Client: The site on this phage gp6-like head-tail connector protein mixes nonpolar side chains with both acids and bases. How does a minibinder cover such a surface without burying an unpaired charge?

The target is: MNQQAILERFLCLSGLSPEEAQPWQGMCEEAMQELNAQVLTGAEEGAALLNAAAAALAFYRYSVAQSSTPESDFTAGDVRVTKSSAGMEAARRLWLEARRAAAPYLRDEEFYFRQVRS

The starting binder is: SDFTEEERARYEALGPKKLSEPFLVPMVELIEGYGLTKFAKALQERHDAGVKLSVFDFDRLMQEEEPGVNPKVARFLVTFFAVFLDRIAAQ

Consultant: It lays helices 2 and 5 against a mostly helical site. All structures and binding outcomes here are computed, not measured in a lab. Each trial modifies the best design so far, the incumbent, and is compared with it.

Client: Does the binder change R75E sacrifice binding strength?

Consultant: Yes, predicted strength drops. R75, on helix 5, lies against target E97 and forms a salt bridge with it. The glutamate variant cannot be placed reliably, but repulsion between the two acids is a likely cause. R75 stays.

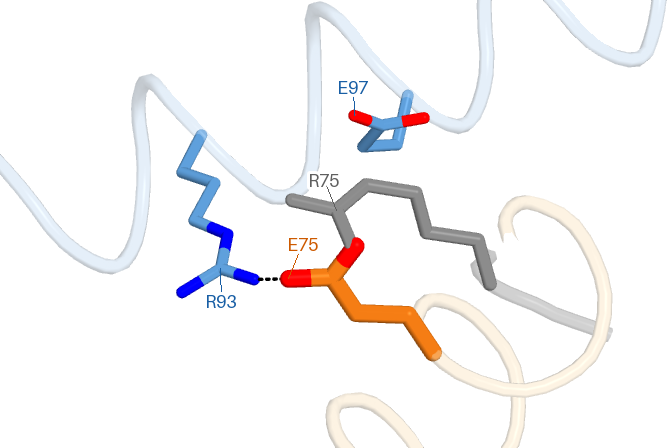
R75E near target R93 and E97, with the old side chain gray, the new one orange and target residues blue. In every panel, a dashed line is a polar contact in that particular model; the discussion ignores those that don't recur across predictions.

Client: How does L30E alter binding?

Consultant: It is predicted to erode binding. L30, on helix 2, only grazes target R9, A48 and A52, and the variant's position is uncertain. A carboxylate may be poorly solvated beside those alanines. Leucine is kept.

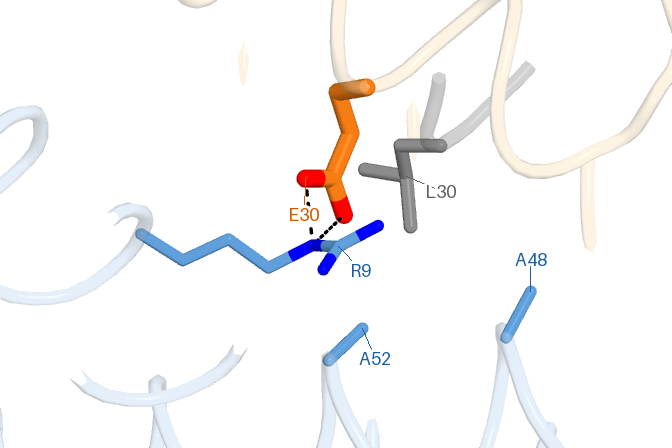
L30E with target R9, A48 and A52.

Client: Your verdict on P26V: tighter, looser or the same?

Consultant: Tighter, as modelled. The helix 2 proline rests on target C12, while valine reaches R9 too. Binder L30 and K72 gain packing on target R9 and R100 respectively, though binder V83 loses target L94. Broader coverage or a more regular helix could explain the gain. V26 carries forward.

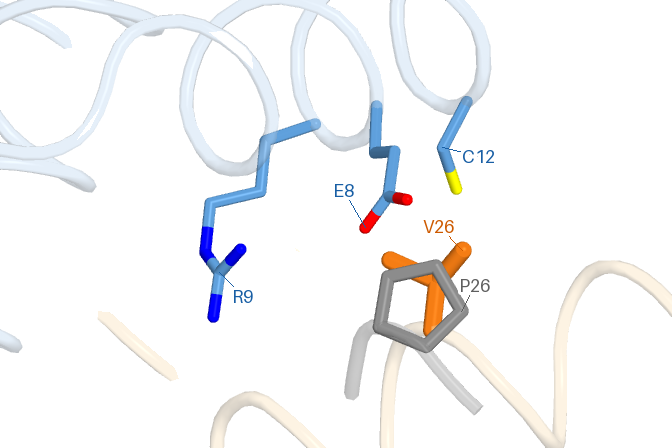
P26V with target E8, R9 and C12.

Client: Does the F23L variant bind more tightly than the incumbent?

Consultant: No, predicted binding is far weaker. F23, on helix 2, sits against target C12. Leucine yields no trustworthy arrangement of the complex, so contacts cannot show why. F23 remains.

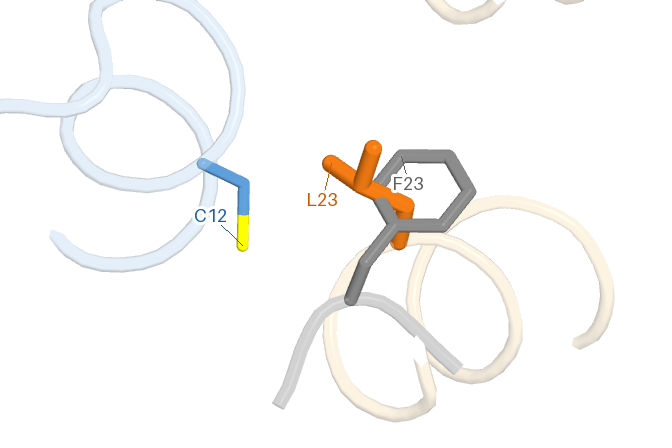
F23L beside target C12.

Client: How does K72Y fare against the incumbent?

Consultant: It fares better in the prediction and is adopted. Both side chains lie against target R100 and A101 from helix 5, so the benefit may come from removing a positive charge beside that arginine. Binder R87 also shifts a hydrogen bond from the backbone of target C12 to that of S14.

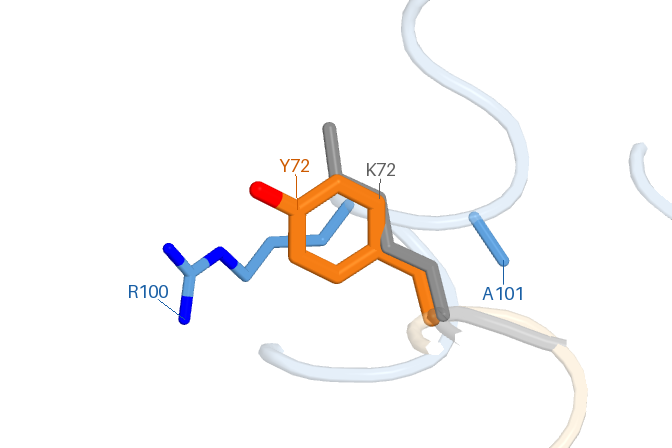
K72Y with target R100 and A101.

Client: Does D86M cost any binding strength?

Consultant: No, computed strength improves. The helix 5 aspartate has no steady partner, whereas methionine covers target A86 and A90. A flexible nonpolar chain plausibly suits their methyl groups. Binder V83 also gains target A90, and that R87 hydrogen bond returns to target C12. M86 joins the incumbent.

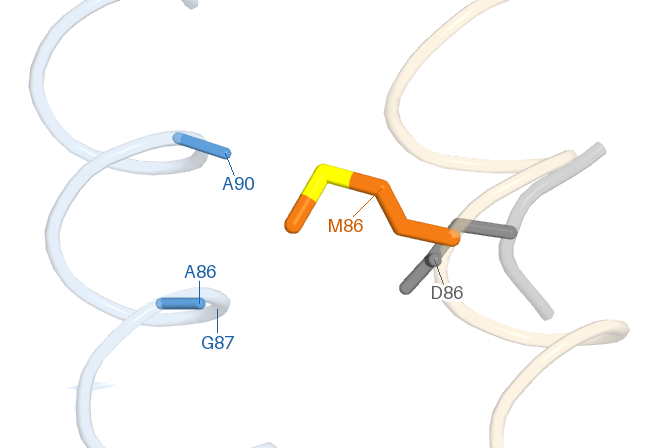
D86M with target A86, G87 and A90.

Client: Briefly, what does Y72D do to binding?

Consultant: It leaves predicted binding about as it is, so Y72 stays. Aspartate still contacts target R100 and A101. Since such different residues serve similarly, the earlier gain probably owes more to losing lysine than to adding a ring.

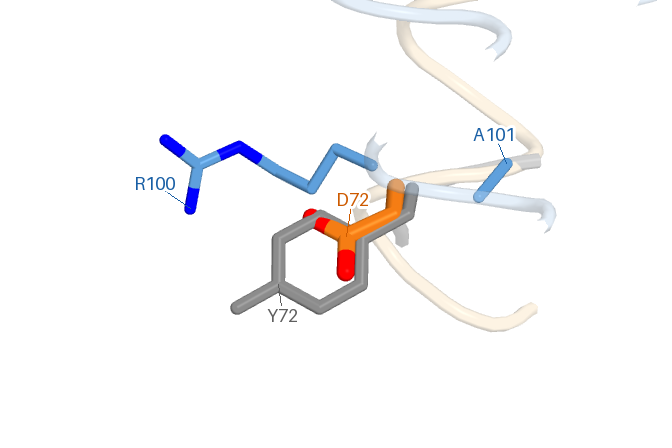
Y72D with target R100 and A101.

Client: Is E29N tighter, looser or the same?

Consultant: Much looser, by prediction. E29, on helix 2, sits near the like-charged target E8. Asparagine removes that repulsion and hydrogen-bonds to target R9, so the contacts do not explain the loss. Perhaps a negative charge near R9 matters more. E29 is retained.

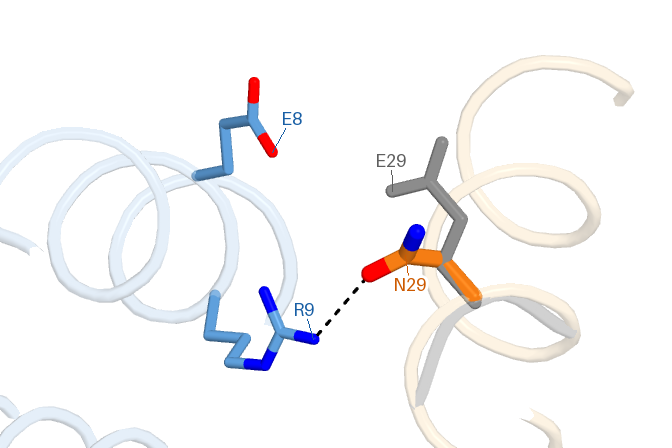
E29N with target E8 and R9.

Client: Does A82E hold the target more tightly than the incumbent does?

Consultant: Yes, it is expected to bind more tightly. Alanine makes no lasting contact from helix 5, while glutamate forms a salt bridge with target R93. That apparently outweighs binder R10 approaching the same arginine, and binder R87 losing its hydrogen bond to target L13 and its packing on S14. E82 carries forward.

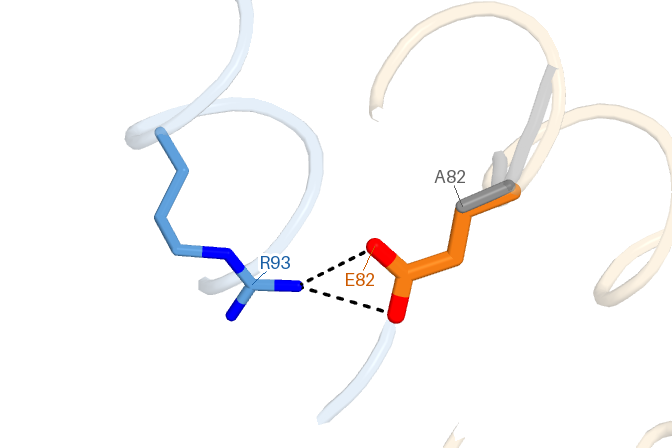
A82E beside target R93.

Client: How does the combination R10Q/L30V/R75M fare?

Consultant: Far worse, as computed, and it is set aside. On helix 1, Q10 replaces a repulsion from target R93 with a hydrogen bond. Binder V30 still touches target R9, and binder M75 still touches target E97, though without a complementary charge. That lost charge is a reasonable suspect given R75E, but this trial cannot separate the three changes.

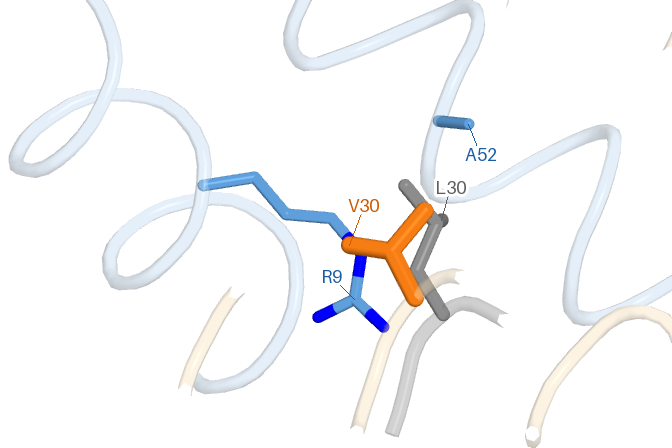
L30V with target R9 and A52.

Client: Does E29R/R87H/A90L sacrifice strength?

Consultant: Yes, a great deal of predicted strength, so the incumbent stands. Binder R29 finds no steady partner. On helix 5, H87 gives up arginine's hydrogen bond to the target C12 backbone and its contact with G15, while binder L90 leans on target K83, which alanine only brushes. Binder T79 also loses its hydrogen bond to target E97. No single change can be blamed.

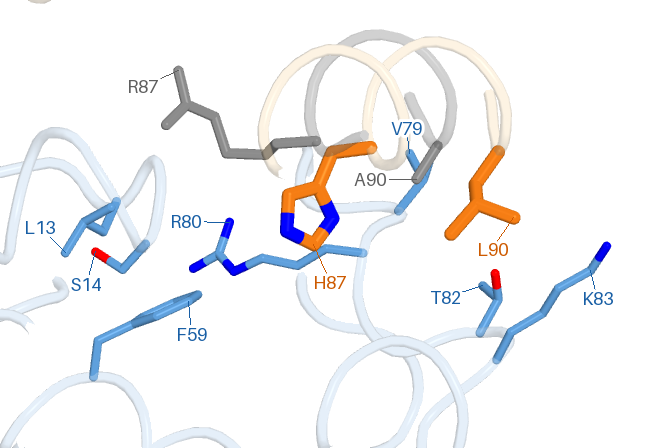
R87H/A90L with target residues including L13, S14, F59 and K83.

Client: Explain how E82L affects binding.

Consultant: It erodes modelled binding. Leucine loses the salt bridge to target R93 and makes no stable contact of its own. Binder F3 and E7 engage R93 instead, by packing and a salt bridge, apparently without compensating. E82 stays, having outranked both alanine and leucine, which points to its charge.

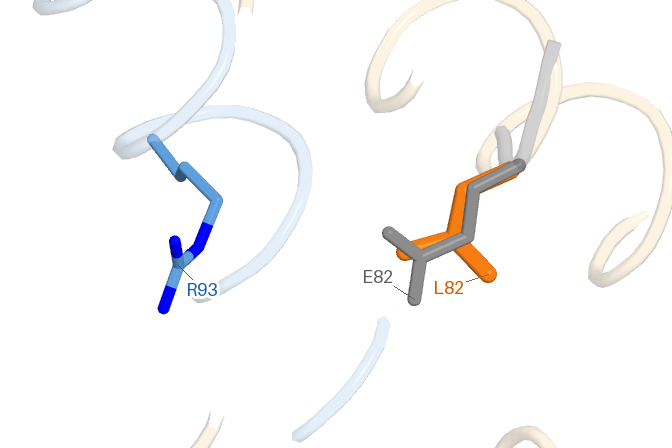
E82L beside target R93.

Client: And the verdict on F23Q?

Consultant: About the same predicted binding, so F23 is kept. Glutamine only skims target C12, while binder F84 picks up C12 and L13, which may compensate. An aromatic ring thus seems dispensable at binder position 23, and leucine's poor showing remains unexplained.

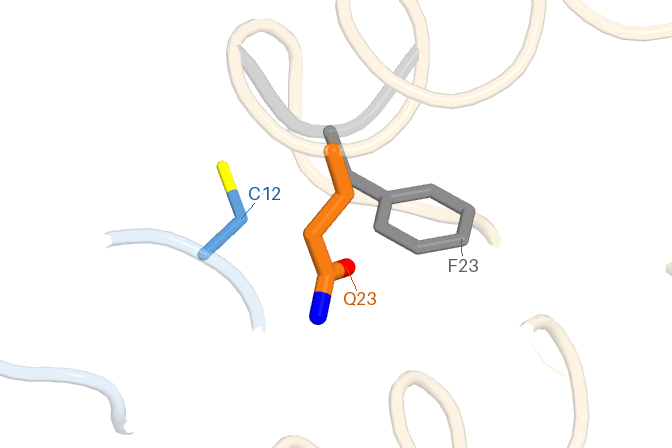
F23Q beside target C12.

Client: Does V25K/Y34A/F84V bind more tightly than the incumbent?

Consultant: Yes, it is predicted to, and all three changes are adopted. On helix 2, K25 forms a salt bridge with target E8 where valine has no steady contact, and A34 largely gives up tyrosine's packing on target A48 and L49. On helix 5, V84 just reaches target C12, whereas the incumbent's F84 has no consistent partner. Binder E29 now pairs with target R9, and binder F76 extends to target L49 and A101, though some packing is lost elsewhere. Better charge pairing may contribute, but the credit belongs to the set.

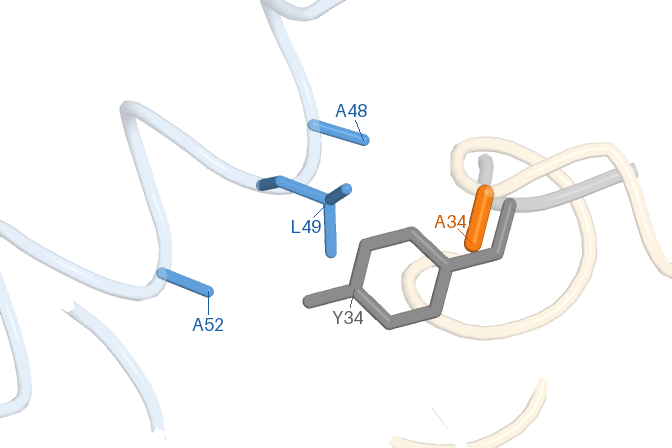
Y34A with target A48, L49 and A52.

Client: How does R87K compare?

Consultant: It fares about equally in the prediction. Lysine keeps the hydrogen bond to the target L13 backbone and the packing on L13 and S14, trading G15 for F59. Either long, basic side chain seems suited to the backbone carbonyls where this target helix ends. R87 stays.

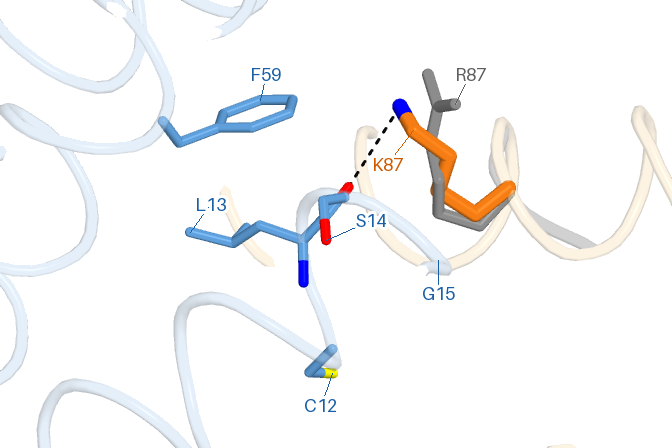
R87K with target C12, L13, S14, G15 and F59.

Client: Does F56L give up any strength?

Consultant: No, computed strength is preserved. Neither residue at this helix 4 position makes steady contact with the target, which presumably explains the indifference. F56 remains.

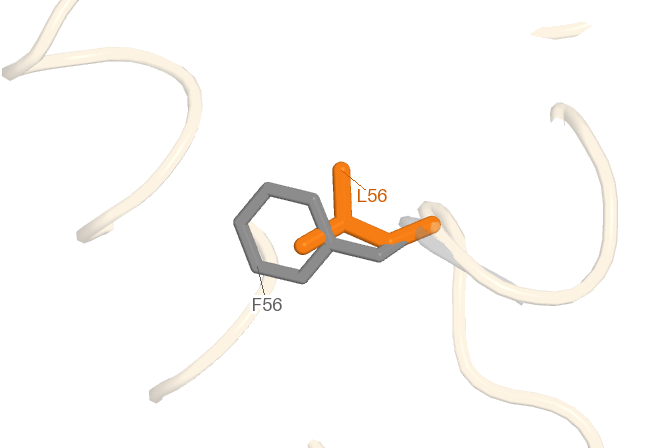
F56L, with no target residue close enough to draw.

Client: Which design ranks best overall?

Consultant: The one carrying V25K/P26V/Y34A/K72Y/A82E/F84V/D86M. It is predicted to bind far better than the start, and its interface is modelled with confidence.

Its sequence is: SDFTEEERARYEALGPKKLSEPFLKVMVELIEGAGLTKFAKALQERHDAGVKLSVFDFDRLMQEEEPGVNPYVARFLVTFFEVVLMRIAAQ

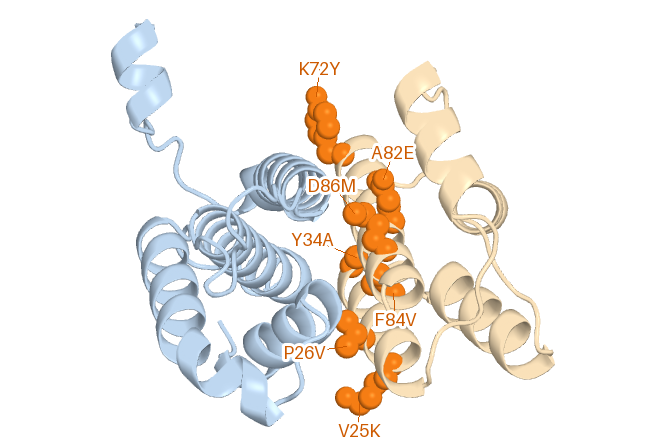
The whole final complex, with the target pale blue, the binder pale orange and side chains that differ from the start as orange spheres.

Client: What does this target want from a binder?

Consultant: The predictions favor a nonpolar core bordered by complementary charges. On helix 5, F76, T79, F80 and V83 together cover target L13, L49, F59, L94 and their neighbors, although no trial varies them. Methionine at binder position 86 extends that surface to target A90, and valine at 26 covers target R9 and C12.

Around the core, they favor arginine at 75 for target E97, glutamate at 82 for target R93, glutamate at 29 near target R9, and arginine or lysine at 87 for the target L13 backbone. Lysine at 25 pairs with target E8, but is supported only alongside smaller residues at 34 and 84. Binder position 72 accepts tyrosine or aspartate, and 23 accepts phenylalanine or glutamine.

They disfavor glutamate at binder positions 30 and 75, lysine at 72, leucine at 23, and removing the acid at 29 or 82, even when a replacement such as N29 appears to make tidier contacts.